The target is the bacterial heat shock protein HspQ: MSESKSKYKFAFGQQVHHKLFGYYGVIVAVDSCYKGEEQWYEIMARSRPPKEKPWYHVKKNDDIQTYVAERNLEVSPATNN

The starting binder is a 125-residue nanobody: QVQLQESGGGTVQPGGSLKLSCSAAPEIFRRTAYMGWFRQAPGQEREFVAGIYLIGSFTYYADSVKGRFTISRDNAMNAVYLQMNSVKAEDTAVYYCAASKSDFSLTSAEYYDYWGQGTQVTVSS

Predicted starting complex, target first:
């Protein structure tokens, strides 16, 4: 049944690109919806992406992790090896 | 082994001021999204005090310290500071510096990866 199809665009271990800030990273955890503090959303999520869609923990090359709404990510165009 | 080291604790009178410092190894400072201060009084859980987003420049404070405490950074020294003004008896606690590799949570201690050993602040007349 197509209704059991994953709601997630990205999976653990997938390389992604941030549409606005231009960095690359790897998905290291997936949340089905926004799981952060409300005050974090008010301060950090200035584009007000939907809370009910998936949110991703992304690990950059410098080991820093960012918390990113699905709308702000895309498949990395550089992953052809 | 990477370490955070607090300094500047001590005894201060109510209404007085005290400045805490936290030094970080350069590789910690470079890999850190947030640094912050937590405190723990006897018989209480560790609570968030103030944090600074190192990738950007915003700061965030617990309601109990807003307008009295200021967090700041010195990138040349790989350090953050907590300026404590107008201190109250309820500010008495061990103060901990902490660092997180993730920008996910500002106030939840379980998301902080590195911790200092703590420095005692005692507000006493």
């Amino acid at each position: 049944m197509s209704e059991s199809k994953s709601k997630y665009k990205f999976a653990f271990g997938q390389q992604v690109h941030h549409k606005l800030f231009g960095y690359y990273g790897v998905i290291v955890a997936v949340d089905s919806c926004y799981k952060g503090e409300e005050q974090w959303y008010e301060i950090m999520a200035r584009s007000r992406p939907p809370k009910e869609k998936p949110w991703y923990h992304v690990k950059k090359n410098d080991d820093i992790q960012t918390y990113v709404a699905e709308r702000n990510l895309e498949v990395s165009p550089a992953t052809n090896n | 082994q990477v370490q955070l080291q607090e300094s500047g604790g001590g005894t201060v009178q109510p209404g007085g001021s005290l400045k805490l410092s936290c030094s970080a190894a350069p590789e910690i400072f470079r890999r850190t999204a947030y640094m912050g201060w937590f405190r723990q009084a006897p018989g209480q859980e560790r609570e968030f005090v103030a944090g600074i987003y190192l990738i950007g420049s915003f700061t965030y404070y617990a309601d109990s310290v807003k307008g009295r405490f200021t967090i700041s950074r010195d990138n040349a020294m790989n350090a953050v500071y907590l300026q404590m003004n107008s201190v109250k008896a309820e500010d008495t606690a061990v103060y901990y510096c902490a660092a997180s590799k993730s920008d996910f949570s500002l106030t939840s201690a379980e998301y902080y990866d590195y911790w200092g050993q703590g420095t005692q602040v005692t507000v006493s007349s």

Residues are numbered sequentially along each chain, without an antibody numbering scheme. All structures and binding effects are computational predictions, and none is an experimental measurement.

The site on HspQ comprises helical residues Q39, W40, I43 and M44, strand residues H57 and D63 to Y67, and loop residues K35 to E37 and D62. Initially, the binder's CDR2 rests against the helix and target I64, while its CDR3 reaches from the strand to the loop around target E37. Each round modifies the best design so far, called the parent.

Round 1 combines T to S at position 32 (CDR1) with Y to W at position 53 and F to V at position 58 (both CDR2). Predicted affinity is essentially unchanged. Binder residue 32 still only grazes target I64. The tryptophan adds target F21 to the existing M44 contact, the valine keeps M44 but loses I43, and binder I55 leaves target I64. Gains and losses may cancel, and the parent stays.

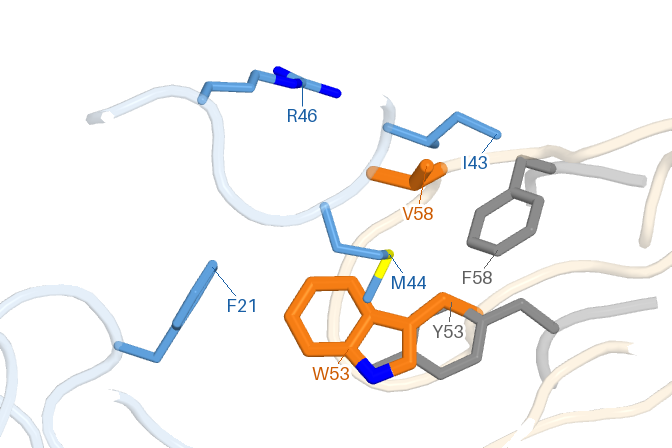
Y to W at position 53 and F to V at position 58 near target F21, I43, M44 and R46, with old side chains gray, new ones orange and target residues blue. Throughout, dashed lines are the polar contacts of just the one model drawn; the text counts only contacts that most of the models share.

Round 2 substitutes D to N at position 113 in CDR3, and the modelled interface is about as good as before. Neither side chain has a stable contact with HspQ, which probably explains why removing the charge matters little. The substitution is not kept.

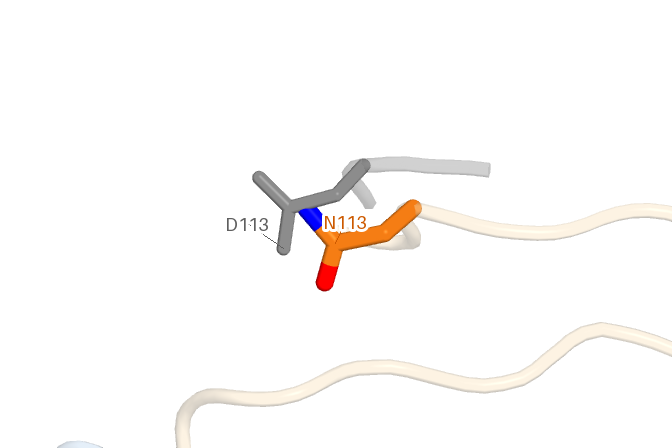
D to N at position 113, with no target residue close enough to draw.

In round 3, T to A at position 32 is predicted to bind worse. Both residues lie at the margin of target I64. Elsewhere, binder Y34 gains a hydrogen bond to target W40, binder Y53 reaches target F21, and binder I55 trades target I64 for Y23. The threonine may therefore help position the neighbouring loops.

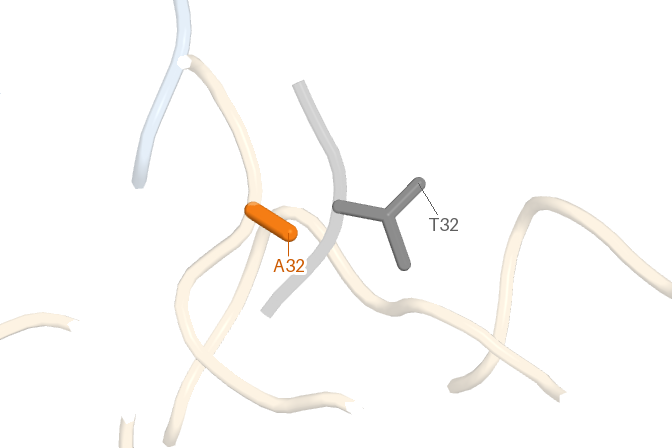
T to A at position 32, with no target residue near enough to show.

Round 4 tests S to D at position 108 in CDR3, and predicted affinity falls. Both side chains sit just within reach of target E37, so repulsion between two carboxylates is a likely cause. A new hydrogen bond from binder Y34 to target W40 does not compensate.

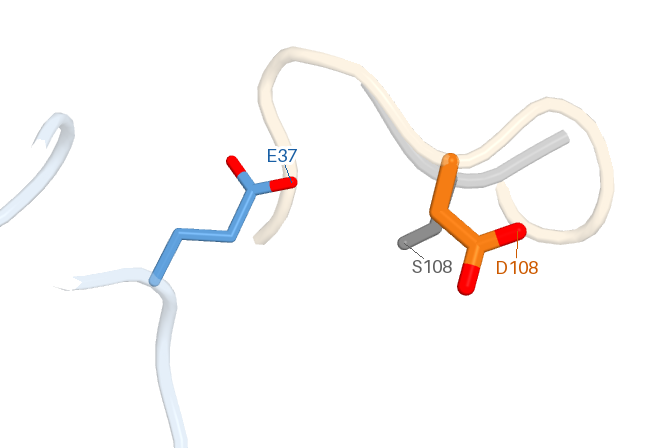
S to D at position 108 beside target E37.

With Y to W at position 34 in CDR1, in round 5, the modelled interface improves. The tyrosine only brushes target W40 and M44, whereas the tryptophan lies against I43 and M44. Its larger ring plausibly covers more of this hydrophobic helix face. Binder F58 shifts from target I43 to R46, and the variant becomes the parent.

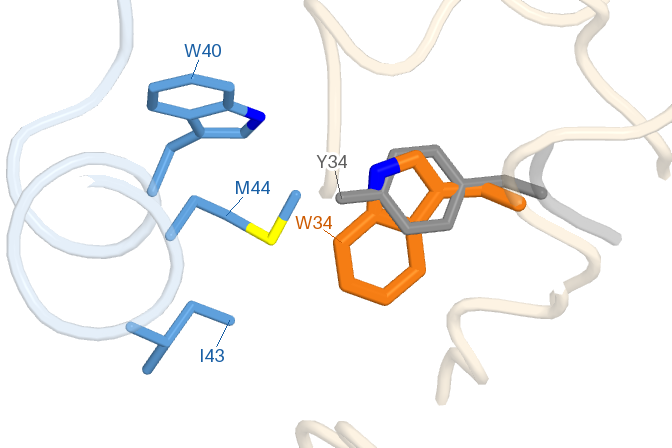
Y to W at position 34 with target W40, I43 and M44.

Round 6 makes L to S at position 106 in CDR3, and predicted affinity falls sharply. The leucine rests on target W40, but serine makes only glancing contact with W40 and E37. Binder I55 also loses target I64, and binder T107 loses a hydrogen bond to target E37. A small polar group appears unable to replace the hydrophobic support.

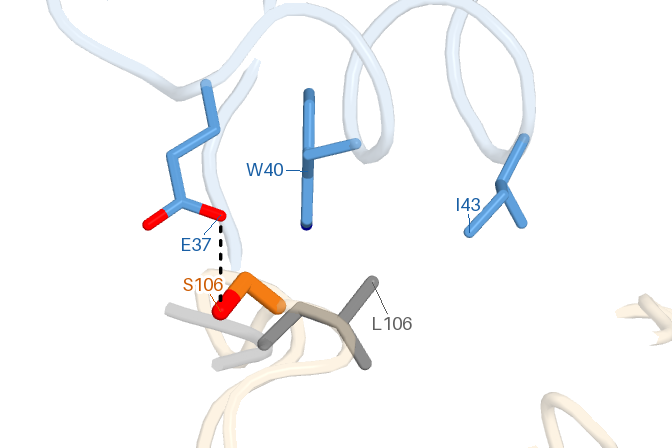
L to S at position 106 with target E37, W40 and I43.

In round 7, T to Y at position 107 is inferior by the score. The threonine lies against target E37 and hydrogen-bonds to it through both backbone and side chain. Tyrosine instead contacts target Q39 and I43, and this packing seems a poor exchange for the polar attachment.

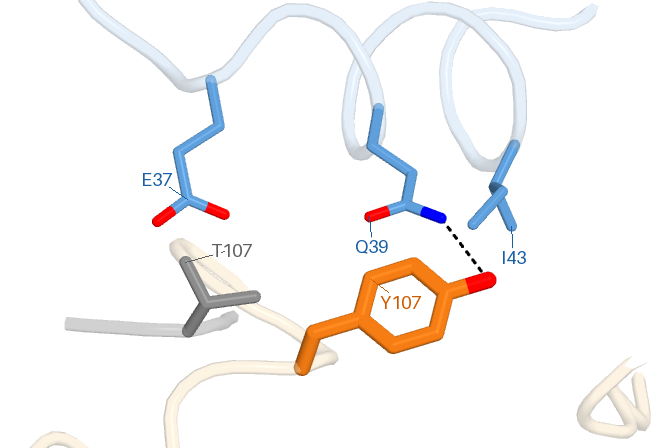
T to Y at position 107 with target E37, Q39 and I43.

Round 8 introduces D to Y at position 103 in CDR3, and the modelled interface deteriorates severely. The aspartate residue hydrogen-bonds through its backbone to target W40 and Q65, bonds to the backbone of Y67, and contacts M44 and T66. The tyrosine variant cannot be placed reliably. A bulky ring probably does not fit this closely bonded position.

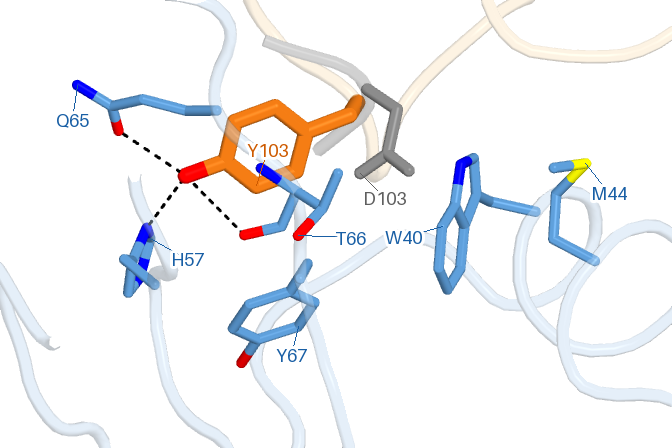
D to Y at position 103 among target W40, M44, H57, Q65, T66 and Y67.

Round 9, W to S at position 34, is predicted to bind much worse. Packing against target I43 and M44 disappears, and serine forms no lasting contact. Binder I55 loses target I64, and binder T107 loses its backbone bond to target E37. The order of tryptophan, tyrosine, then serine suggests that this position rewards a large aromatic surface.

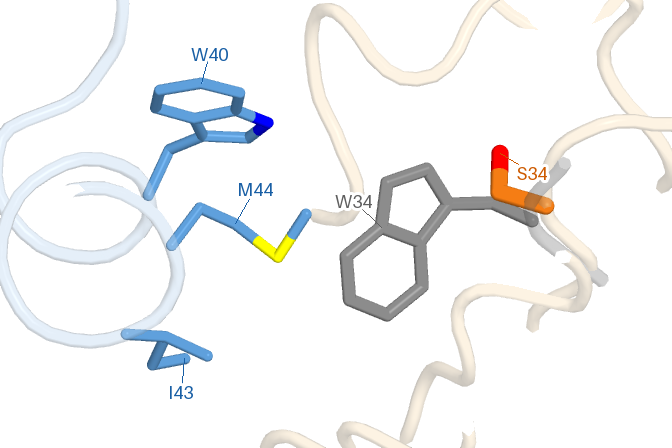
W to S at position 34 with target W40, I43 and M44.

In round 10, T to Y at position 32 makes predicted affinity fall steeply. The threonine is only marginally in contact with target I64, yet its replacement leaves no dependable model of the complex. Limited room in CDR1 is a possible cause, though no contacts are available to confirm it.

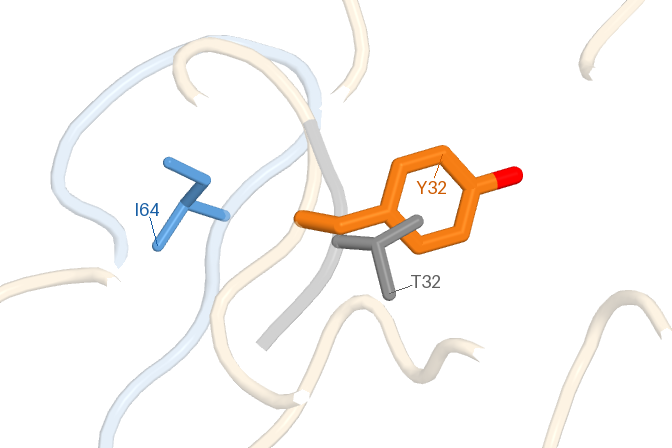
T to Y at position 32 near target I64.

Round 11 combines T to S at position 32, F to V at position 58 and S to R at position 102 in CDR3. Predicted affinity rises. Residue 32 remains peripheral to target I64, and the valine contacts target I43 and M44 where phenylalanine contacted M44 and R46. The long arginine lies along target Q65, which serine scarcely reached. Binder W34 loses target I43, and binder D103 loses target M44. No substitution can be credited individually, and all three enter the parent.

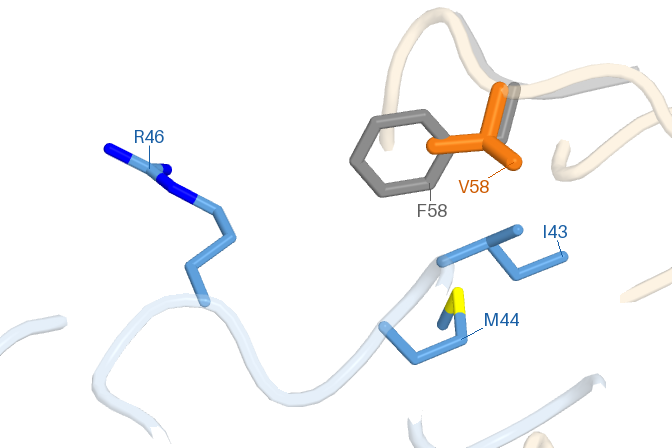
F to V at position 58 with target I43, M44 and R46.

Round 12 tries S to A at position 108, and predicted affinity holds roughly level. The serine now hydrogen-bonds to target E37, which alanine cannot do with its methyl group. Binder K101 regains the salt bridge it made with target D63 in the starting design, possibly offsetting the loss. The parent is retained.

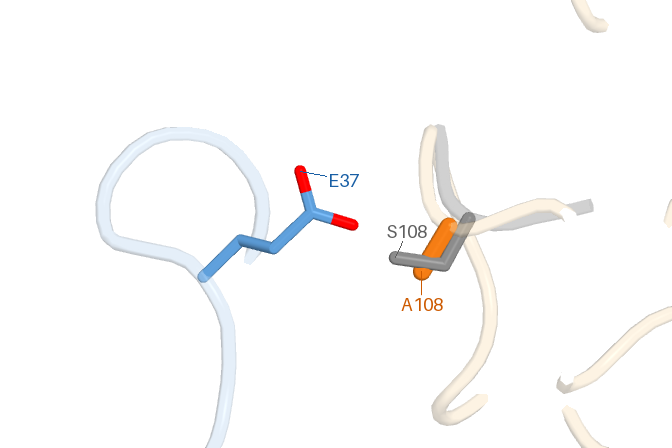
S to A at position 108 beside target E37.

In round 13, Y to W at position 53, now made alone, is far inferior by the score. Tryptophan again keeps target M44 and adds F21, so the contacts do not explain the result. The tolerated variant of round 1 lacked binder W34 and R102, suggesting that the effect depends on the surrounding sequence.

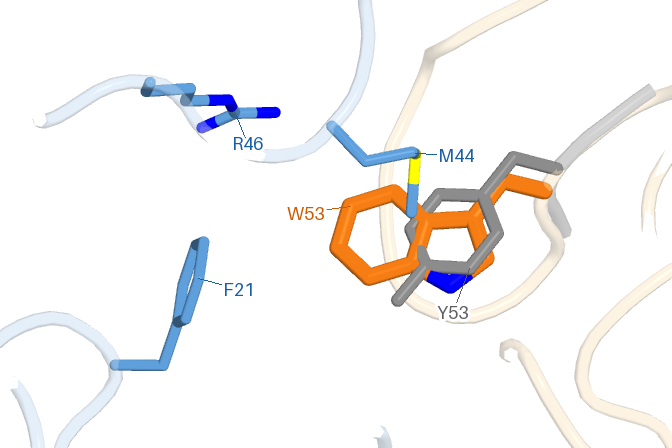
Y to W at position 53 with target F21, M44 and R46.

Round 14 substitutes A to S at position 33 in CDR1, and the modelled interface deteriorates markedly. Either residue just grazes target I64, but CDR3 rearranges. Binder D103 loses its bond to the target Y67 backbone and swaps its own backbone bond to target W40 for a side-chain one. Binder S105 and L106 gain bonds to target E37, while L106 leaves Q39. The added hydroxyl may disturb how the loops fit together.

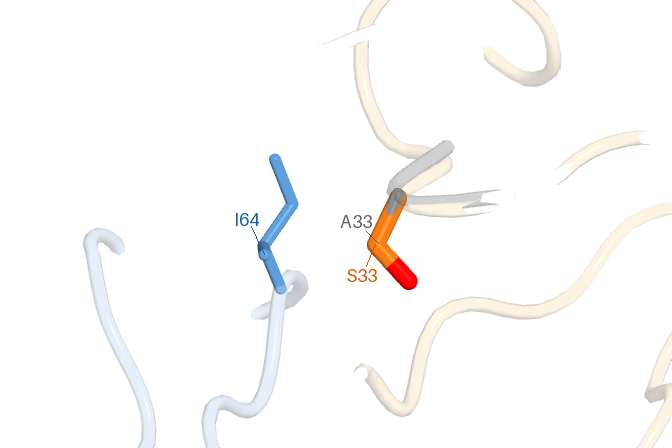
A to S at position 33 near target I64.

With F to L at position 104 in CDR3, in round 15, the binder is predicted to bind far worse. Phenylalanine contacts target K35, G36, H57 and Y67, whereas leucine keeps only Y67 and adds W40. Hydrophobicity alone seems insufficient, and the flat ring is probably needed to span loop and strand.

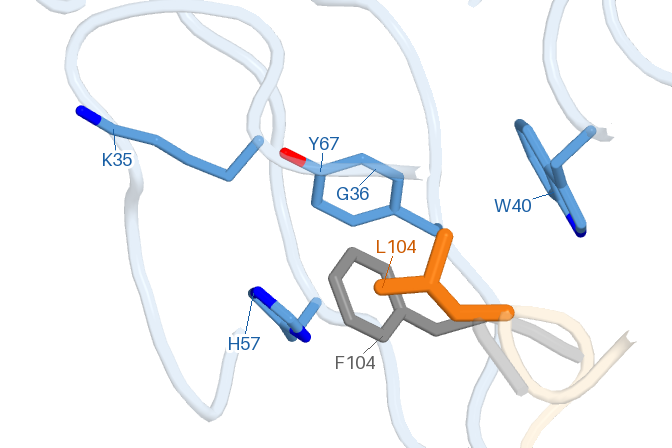
F to L at position 104 with target K35, G36, W40, H57 and Y67.

Round 16 combines S to R at position 32, A to K at position 33 and S to T at position 108. Predicted affinity falls greatly. In the parent, the first two positions skim target I64 and the third hydrogen-bonds to target E37, but the variant has no trustworthy placement. Crowding in CDR1 would agree with rounds 10 and 14, although the individual effects cannot be separated.

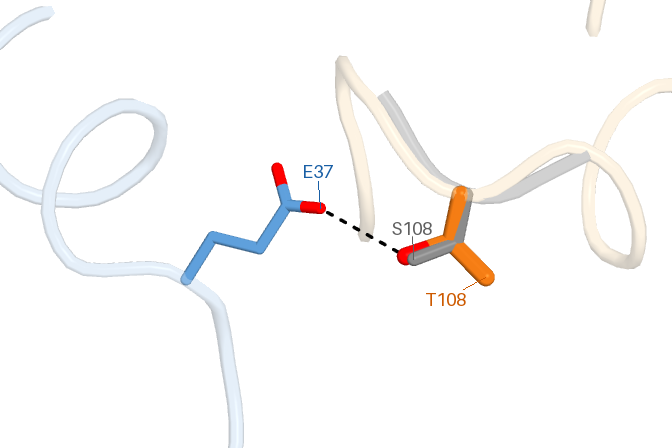
S to T at position 108 beside target E37.

In round 17, S to R at position 108 is superior by the score. Arginine replaces the hydrogen bond to target E37 with a salt bridge and also packs against that residue. Charge complementarity is the likely reason, since aspartate here is unfavorable and alanine about neutral. This variant becomes the parent.

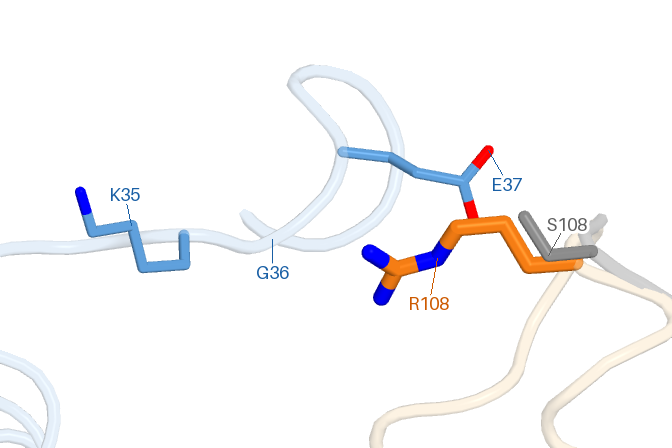
S to R at position 108 with target K35, G36 and E37.

Round 18 tests R to N at position 30 in CDR1, and predicted affinity scarcely moves. Both residues have only slight contact with target I64, consistent with a minor role in binding. The parent is unchanged.

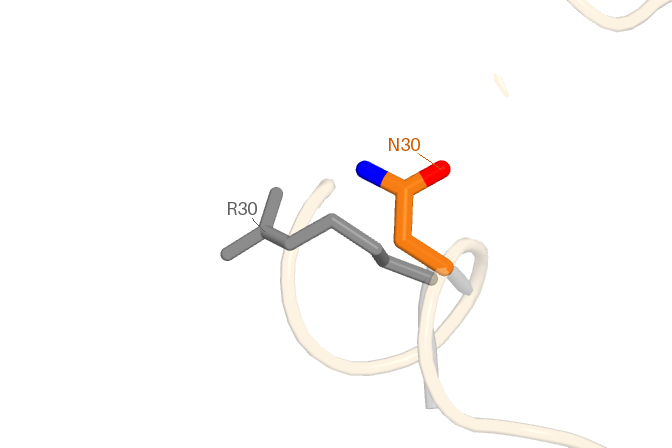
R to N at position 30, with no target residue close enough to draw.

The best design is that of round 17, carrying S32, W34, V58, R102 and R108. It is predicted to bind far better than the starting nanobody, and its interface is modelled with confidence.

Its sequence is: QVQLQESGGGTVQPGGSLKLSCSAAPEIFRRSAWMGWFRQAPGQEREFVAGIYLIGSVTYYADSVKGRFTISRDNAMNAVYLQMNSVKAEDTAVYYCAASKRDFSLTRAEYYDYWGQGTQVTVSS

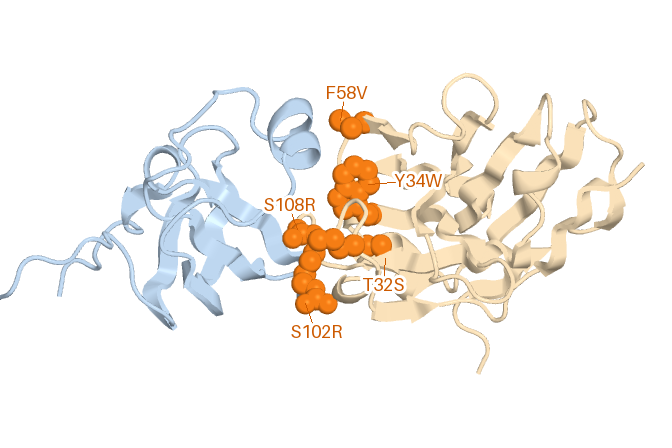
The final complex, with HspQ pale blue, the binder pale orange and side chains that differ from the start as orange spheres.

The predictions favor a binder that covers the HspQ helix with hydrophobic side chains and holds the adjacent strand and loop through CDR3. On the helix, binder W34 and Y53 meet target M44, binder V58 and Y60 meet I43, and binder L106 covers W40. Along the strand, binder I55 contacts target I64, K101 pairs with D63, R102 lies on Q65, and the compact D103 supplies a network of hydrogen bonds. An aromatic ring at binder position 104 links strand to loop, where target E37 is best matched by a hydrogen-bonding threonine at 107 and a positive charge at 108.

The models disfavor serine at binder positions 34 and 106, leucine at 104, tyrosine at 103 or 107, negative charge at 108, and tryptophan at 53 in the improved background. Despite little direct contact, position 32 is best kept as serine or threonine, and position 33 as alanine.